# Side-chain substitutions in an antibody Fv against an Omegavirus DNA binding protein

The binder covers a largely helical surface of a DNA binding protein from Omegavirus. Aromatic and aliphatic side chains form the middle of this surface. Acidic residues cluster around a short connecting loop, and others lie along the helix that follows it.

Target sequence: MPGIEPVPGTQSKLESKGTGTMDITALISTASEGLAWLEENADTAELDALRTRRGEARAAAHRAFVHANDDEDFNRAYDLLIAIDRY

Starting Fv sequence: VH: EVQLVQSGAEVKKPGESLKISCKGSGYSLTDDAIGWVRQMPGKGLEWMGDILPPTSGTTYSEKFKVQVTISADKSISTAYLQWSSLKASDTAMYYCARIMRDSGGSSIKVYDYWGQGTLVTVSS VL: DIVMTQTPLSLSVTPGQPASISCRSSQSLVDSRGRIYLHWYLQKPGQSPQLLIYKNSNRFSGVPDRFSGSGSGTDFTLKISRVEAEDVGVYYCSQSHQYPWTFGQGTKVEIK

A model of the two together, with the target as the first chain:
């Protein structure tokens, strides 16, 4: 069975951390930058670096997905999750 | 034709484990977000959580997040809802539903297609 | 959590007559561009919920034009211009503006 690997502790903390201002634009930017890194480096980078960078990008995109209040941010985060998952 | 087909009705005792399934039929669930909704006997609808199968990105209702696990196996286009230890209060109908996509492939924040439901009965 | 409150909870309608169901949310369901994250589902007896109206006023594929949605902010209405026997069931409003997604209590529509 292919596992869809959640980021349980990270996702839970990100989702439950509602005490500060949520900056969806920054989260999307972080995820986009991570995806760009994966696109450039997936074939050559060490496995640990790949796992770390993918995990960080995915966490940012998932937080944006959960907290998006409009269609545009929701769809951008959704598409980022799909793209990041392919690495 | 999009269809979500759920596993059959279950009769269980308190303390038993259970995993029910929701499978895409006539298409693949690889990129679709799937939600789970509970309906207790004679009651309304309660959102339990969503999963985006490719990433295992899961969002839970606070009420349900310690009670159930939502998972997926994209290789067989299937989402799951599971309990490690059932309680009598888990007796309910459970529906899966997918988040809608428009003709351009963009997600729309609503459920368009629903499974037929899985009745879970938990009694001594 | 956004609380969704429906009125009435039960409605008996003579066939061919109009019906109206109200839904009120505890917070605005409107984004900065004016889009509205309020939806209506019908659950016919013994069946799964089915989507009727999404984003306040858009009829889902196959839904007859006797169904219409209106409202903004926190007050929403589903109207059925001429109730038919096949329209019986429980109607739910729902919001997807923020997680957790929530539903109204339901309005049972019956033919009298």
């Amino acid at each position: 069975m292919p596992g869809i690997e959640p980021v349980p502790g990270t996702q839970s903390k990100l989702e439950s951390k509602g005490t500060g201002t949520m900056d969806i634009t920054a989260l999307i930017s972080t995820a986009s930058e991570g995806l760009a890194w994966l696109e450039e480096n997936a074939d050559t980078a060490e496995l640990d670096a790949l796992r770390t960078r993918r995990g960080e990008a995915r966490a940012a995109a998932h937080r944006a997905f959960v907290h998006a209040n409009d269609d545009e941010d929701f769809n951008r985060a959704y598409d980022l999750l799909i793209a990041i998952d392919r690495y | 034709e999009v269809q979500l087909v759920q596993s059959g009705a279950e009769v269980k005792k308190p303390g038993e484990s259970l995993k029910i399934s929701c499978k895409g039929s006539g298409y693949s669930l690889t990129d679709d977000a799937i939600g789970w909704v509970r309906q207790m006997p004679g009651k309304g609808l309660e959102w339990m959580g969503d999963i985006l199968p490719p990433t295992s990105g899961t969002t839970y209702s606070e009420k349900f997040k310690v009670q159930v696990t939502i998972s997926a196996d994209k290789s067989i286009s299937t989402a799951y809802l599971q309990w490690s230890s059932l309680k009598a209060s888990d007796t309910a109908m459970y529906y899966c539903a997918r988040i809608m996509r428009d003709s351009g492939g963009s997600s729309i924040k609503v459920y368009d297609y629903w499974g037929q439901g899985t009745l879970v009965t938990v009694s001594s | 959590d956004i609380v969704m409150t429906q009125t009435p909870l039960s409605l008996s309608v003579t066939p061919g007559q109009p019906a109206s169901i109200s839904c009120r949310s505890s917070q605005s369901l409107v984004d900065s561009r004016g889009r509205i994250y309020l939806h209506w589902y019908l659950q016919k007896p013994g069946q799964s919920p089915q989507l009727l109206i999404y984003k306040n006023s858009n009829r889902f594929s196959g839904v007859p034009d006797r169904f219409s949605g209106s409202g903004s902010g926190t007050d929403f209405t589903l109207k059925i211009s001429r109730v038919e026997a096949e329209d019986v069931g429980v109607y739910y409003c729902s919001q997807s503006h923020q997680y957790p997604w929530t539903f109204g209590q339901g309005t049972k529509v019956e033919i009298k």

All structures and outcomes described here are computed, and none rests on a binding measurement. Binder residues are marked HC for the heavy chain or LC for the light chain, and unmarked residues belong to the target. Numbering is sequential along each chain. Each variant is made from, and compared with, the best design so far, called the working design.

## Leucine in place of HC Ser56 and glutamate in place of LC His97

This pair is predicted to weaken binding greatly and is set aside. In the starting design, HC Ser56 has no stable contact, while LC His97 rests against Asn69 and hydrogen-bonds to its backbone. The variant cannot be placed reliably on the target. A glutamate near the acidic loop may be repelled, but the two effects cannot be separated.

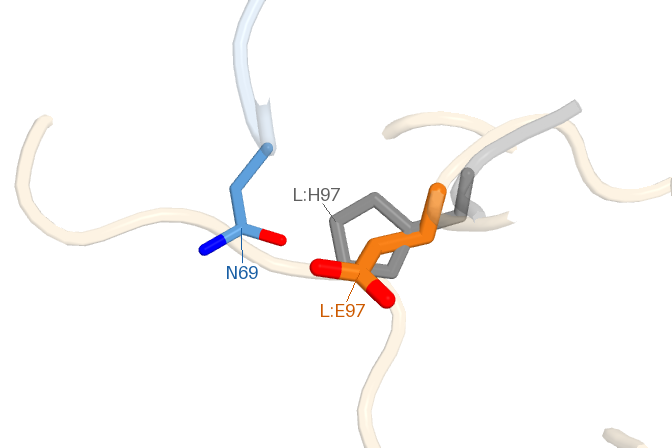
Glutamate in place of LC His97 near Asn69, with the old side chain gray, the new one orange and the target residue blue. Throughout, dashed lines are the polar contacts of just the one model drawn; some don't hold up in repeat predictions, and the text doesn't count them.

## Leucine in place of HC Ser107 and isoleucine in place of LC His97

Together these substitutions are predicted to strengthen binding, and both enter the working design. HC Leu107, in CDR-H3, keeps the serine's contacts with Phe74 and Tyr78 and its backbone hydrogen bond to Asn75. LC Ile97 bonds to Asn69 through its own backbone. Elsewhere, HC Pro54 replaces HC Asp31 against Ile82, and HC Ala33 loses contact with Tyr78. Leucine plausibly suits the aromatic rings better than serine does, although either substitution could supply the gain.

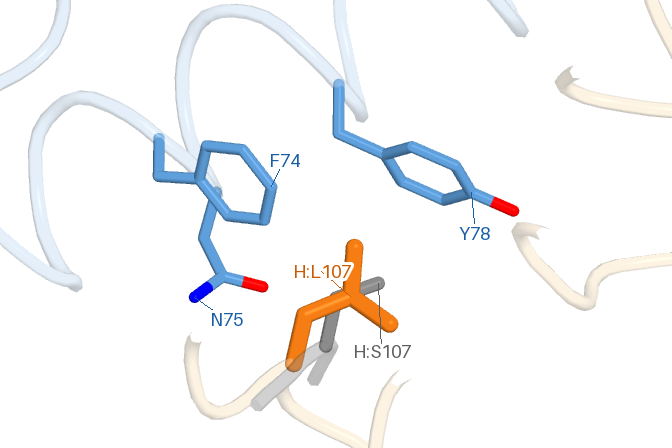
Leucine in place of HC Ser107, with target Phe74, Asn75 and Tyr78.

## Glutamine in place of LC Arg35

Binding is predicted to weaken, so the arginine stays. LC Arg35, in CDR-L1, forms a salt bridge with Glu72, whereas the neutral glutamine finds no lasting partner. The lost charge pair is the likely cost.

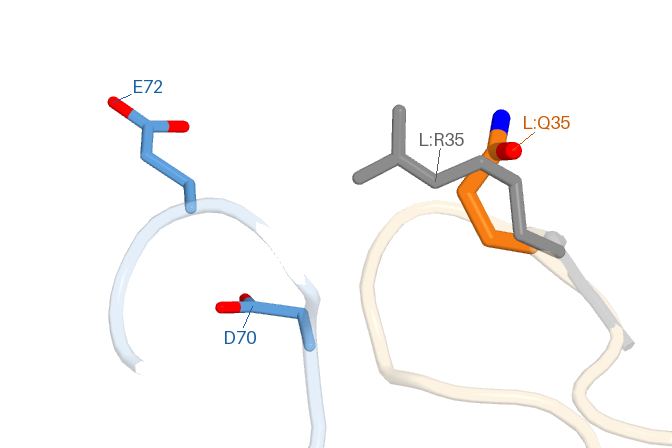
Glutamine in place of LC Arg35, with target Asp70 and Glu72.

## Tryptophan in place of HC Ile99

The substitution is predicted to weaken binding severely and is dropped. HC Ile99, in CDR-H3, lies against Phe74, and with tryptophan the model gives no dependable arrangement of the complex. The indole ring is probably too large for the space beside Phe74.

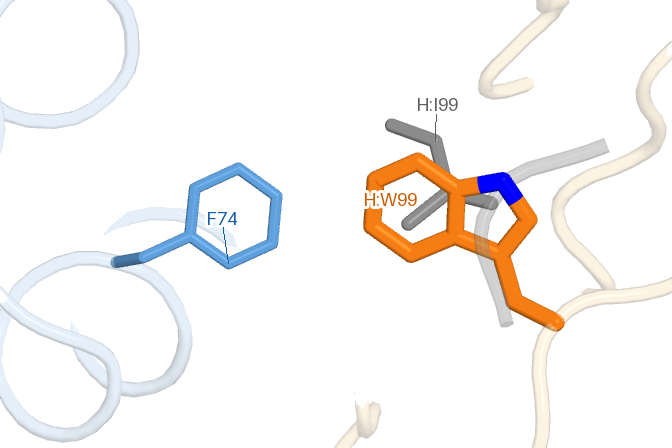
Tryptophan in place of HC Ile99, with target Phe74.

## Valine in place of HC Thr55 and glycine in place of HC Ser106

Predicted binding is essentially unchanged, and the working design stands. HC Val55 keeps the threonine's contacts with Leu81 and Asp85, adding Ile82 and a backbone hydrogen bond to Arg58. HC residue 106 only grazes Asn75 as either serine or glycine. The added contacts bring no evident net benefit.

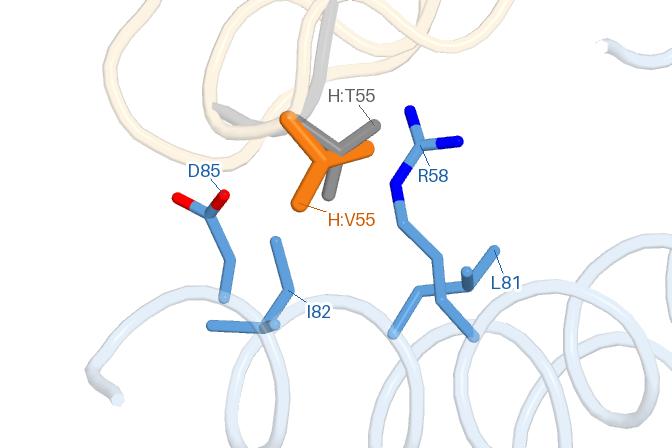
Valine in place of HC Thr55, with target Arg58, Leu81, Ile82 and Asp85 and the old binder superimposed on the new pose.

## Serine in place of HC Leu107 and lysine in place of LC Asp31

A large weakening of binding is predicted, and neither substitution is kept. LC Asp31 sits close to the like charges of Asp70 and Glu72, so lysine might seem a natural fit, yet the variant has no reliable bound structure. Removing the leucine from Phe74 and Tyr78 may be responsible, which leaves the lysine's own effect unknown.

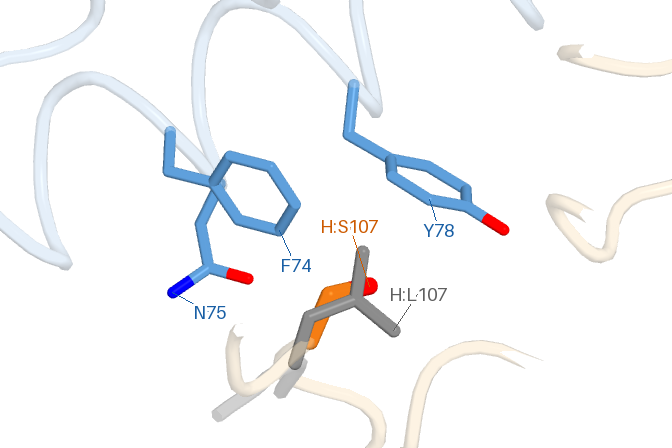
Serine in place of HC Leu107, with target Phe74, Asn75 and Tyr78.

## Tyrosine in place of HC Arg101

Tyrosine here is predicted to weaken binding and is not adopted. HC Arg101 only brushes Tyr78 in the working design. The tyrosine forms a hydrogen bond with that residue, but HC Lys109 loses its backbone hydrogen bond to Asp71. A shift in CDR-H3, or the loss of positive charge facing an acidic target, may outweigh the new bond.

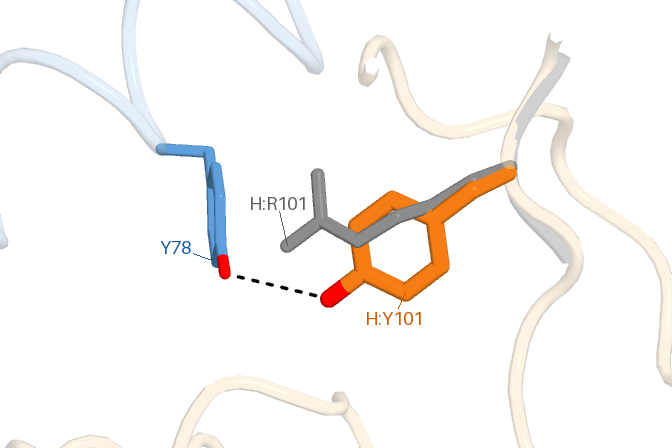
Tyrosine in place of HC Arg101, with target Tyr78.

## Serine in place of HC Leu107 and glycine in place of LC Ile97

This variant is predicted to bind far more weakly, so both existing residues remain. HC Leu107 covers Phe74 and Tyr78, and LC Ile97 makes a backbone hydrogen bond to Asn69. The new complex is too uncertain for contacts to be assigned. Reduced nonpolar contact and a more flexible CDR-L3 could both contribute.

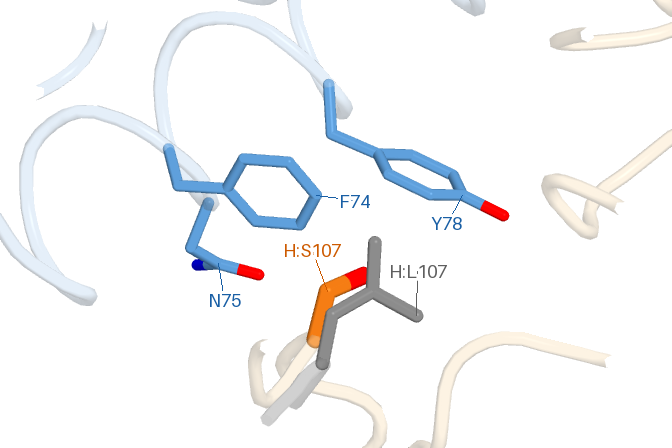
Serine in place of HC Leu107, shown beside target Phe74, Asn75 and Tyr78.

## Isoleucine in place of HC Leu52

This exchange of isomers is predicted to strengthen binding and is carried forward. HC Ile52, in CDR-H2, retains the leucine's contacts with Phe65 and Tyr78 but no longer reaches Leu81. The contacts do not explain the gain, though branching nearer the backbone may improve the fit or steady the loop.

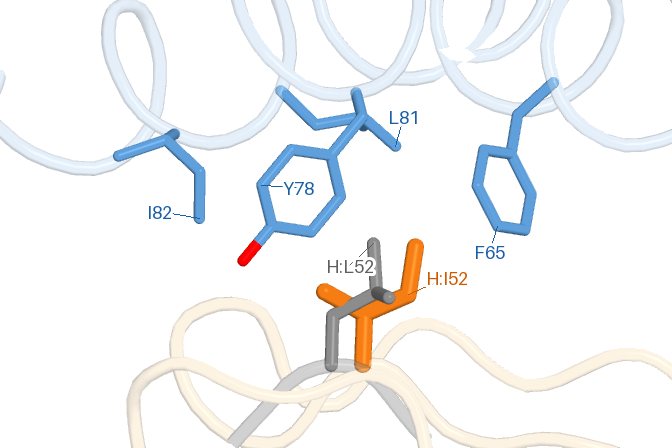
Isoleucine in place of HC Leu52, with target Phe65, Tyr78, Leu81 and Ile82.

## Glutamate in place of HC Pro54 and arginine in place of HC Ser106

Stronger binding is predicted, and the working design takes both substitutions. Where serine hardly met Asn75, HC Arg106 lies against it and forms a salt bridge with Asp79. HC Glu54 keeps the proline's contact with Ile82, now shared by HC Thr55, but brings a negative charge near Asp85. The salt bridge is a plausible source of the gain, although the arginine is not tested alone.

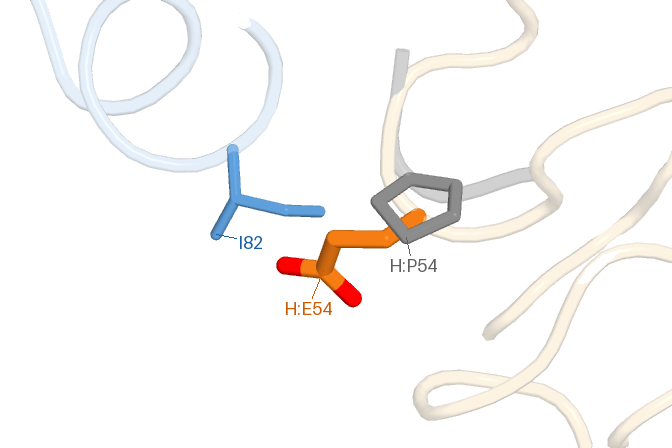
Glutamate in place of HC Pro54, with target Ile82.

## Phenylalanine in place of HC Leu107 and arginine in place of LC Tyr37

The combination is predicted to weaken binding and is discarded. HC Phe107 preserves the leucine's contacts and also presses against Asn75. LC Arg37 trades the tyrosine's hydrogen bond to the Asp71 backbone for a salt bridge with that residue, and CDR-L1 gains contacts with Asn69. However, HC Arg101 loses a hydrogen bond it has by now formed with Tyr78, and HC Lys109 no longer rests on Asp71. The new side chains may therefore displace useful neighbors.

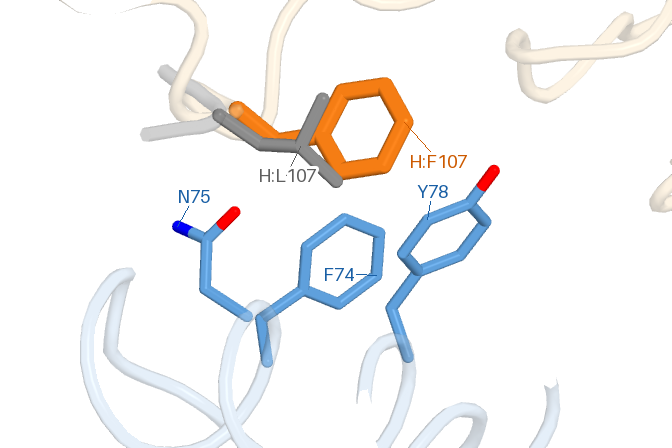
Phenylalanine in place of HC Leu107, with target Phe74, Asn75 and Tyr78.

## Alanine in place of HC Glu54 and histidine in place of HC Thr59

These substitutions leave predicted binding about level and are not retained. HC Ala54 removes the like charge near Asp85 but gives up most of the contact with Ile82. HC His59 still meets Val66 but lacks the threonine's hydrogen bond to His62, while HC Thr55 gains contact with Leu81. Gains and losses may cancel, or each may be small.

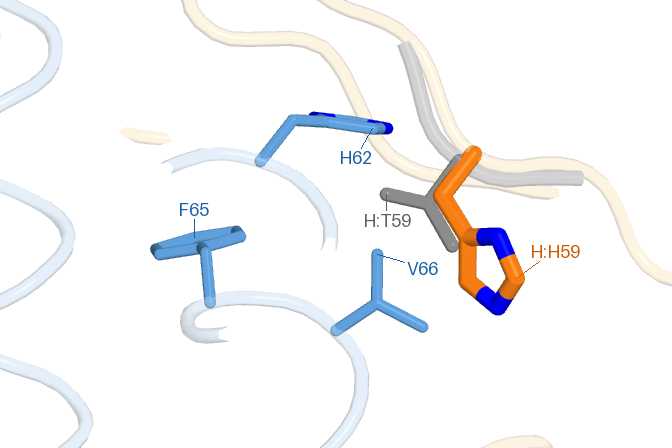
Histidine in place of HC Thr59, with target His62, Phe65 and Val66.

## Asparagine in place of LC Arg33

No appreciable change in binding is predicted, and the working design keeps its arginine. The salt bridge to Glu72 disappears, leaving the asparagine in only marginal contact with Asp70. This bridge seems more dispensable than the one from LC Arg35, although both involve the same glutamate.

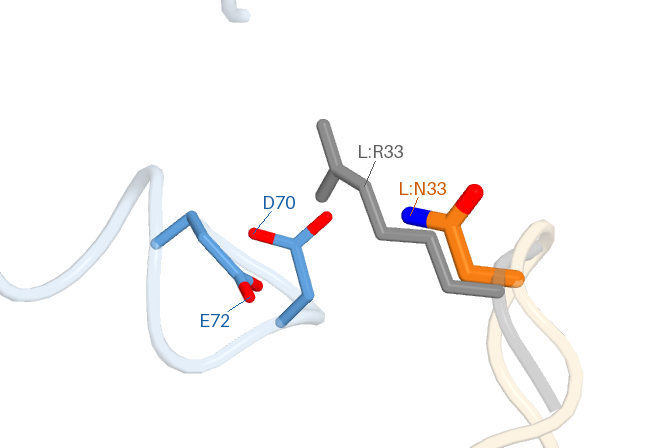
Asparagine in place of LC Arg33, with target Asp70 and Glu72.

## Alanine in place of HC Gly57

The added methyl group is predicted to strengthen binding and joins the working design. Glycine makes no persistent contact, whereas HC Ala57 touches His62 and Leu81. HC Thr55 also gains Leu81, while HC Thr58 loses a backbone hydrogen bond to His62. Alanine probably fills a small gap and may stiffen CDR-H2.

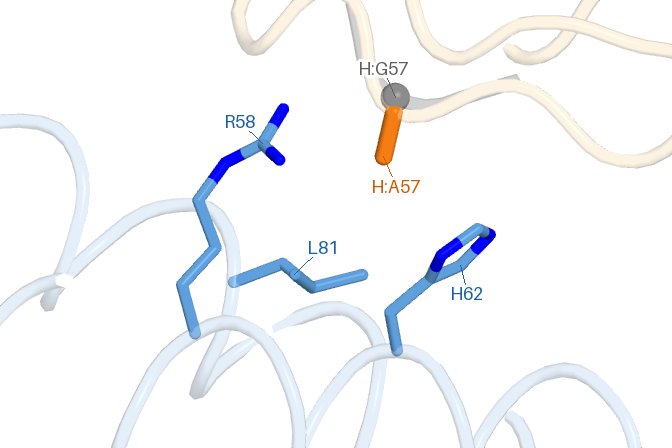
Alanine in place of HC Gly57, with target Arg58, His62 and Leu81.

## Valine in place of HC Ala33 and histidine in place of HC Glu54

Binding is predicted to strengthen with this pair, and both are kept. HC Val33, in CDR-H1, reaches Phe65 and Tyr78, where the alanine had no stable contact. HC His54 lies against Ile82 and Asp85 without the glutamate's negative charge, and HC Arg106 gains a hydrogen bond to Asn75. Fuller packing and reduced repulsion may both help, in unknown proportions.

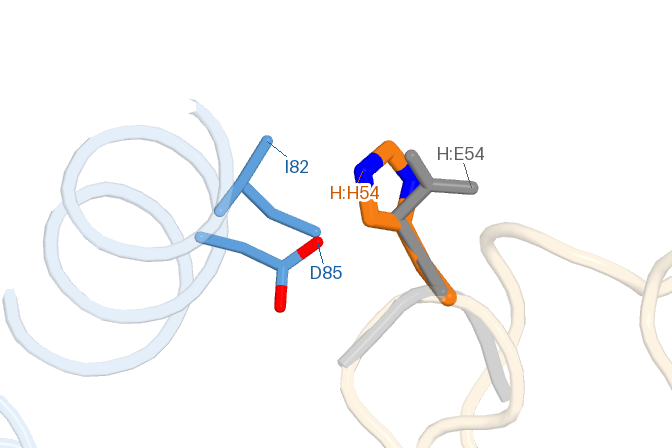
Histidine in place of HC Glu54, with target Ile82 and Asp85.

## The resulting design and the preferences of the target

This last variant is the best of the series. It has a confidently modelled interface and is predicted to bind far more strongly than the starting design. It differs from the start by HC Val33, HC Ile52, HC His54, HC Ala57, HC Arg106, HC Leu107 and LC Ile97.

Final Fv sequence: VH: EVQLVQSGAEVKKPGESLKISCKGSGYSLTDDVIGWVRQMPGKGLEWMGDIIPHTSATTYSEKFKVQVTISADKSISTAYLQWSSLKASDTAMYYCARIMRDSGGRLIKVYDYWGQGTLVTVSS VL: DIVMTQTPLSLSVTPGQPASISCRSSQSLVDSRGRIYLHWYLQKPGQSPQLLIYKNSNRFSGVPDRFSGSGSGTDFTLKISRVEAEDVGVYYCSQSIQYPWTFGQGTKVEIK

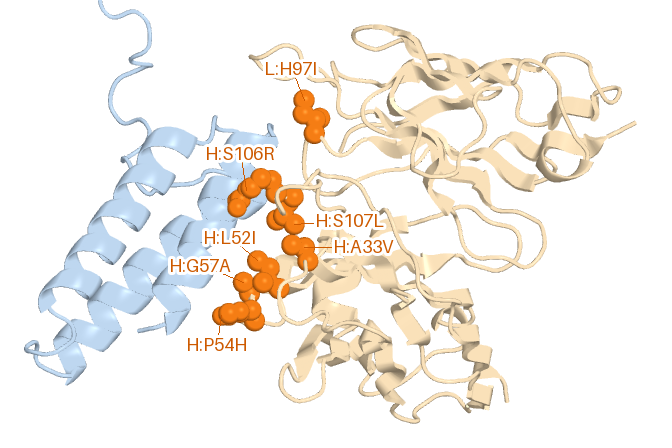
The whole final complex, with the target pale blue, the binder pale orange and side chains that differ from the start as orange spheres.

The predictions favor medium-sized aliphatic side chains over the target's aromatic center of Phe65, Phe74 and Tyr78, supplied by HC Val33, HC Ile52, HC Ile99 and HC Leu107. Beside this center, they favor alanine over glycine at HC 57, against His62. At HC 54, a side chain that reaches Ile82 without placing negative charge near Asp85 appears suitable.

Around the acidic edges, the favored design pairs LC Arg35 with Glu72 and HC Arg106 with Asp79, while LC Arg33 appears replaceable. LC Tyr37 and LC Ile97 engage the stretch from Asn69 to Asp71. Salt bridges from LC Lys55 to Asp71 and from HC Lys74 to Asp85 are present but untested. Single substitutions support the preferences at HC 52, HC 57, HC 99, HC 101 and LC 35, whereas the others rest on paired changes.

The predictions argue against tryptophan at HC 99, tyrosine at HC 101 and loss of the charge at LC 35. Less certainly, they disfavor serine at HC 107, glutamate or glycine at LC 97, and phenylalanine at HC 107 combined with arginine at LC 37. Overall, they favor a closely fitted aliphatic center bordered by well-placed positive charges.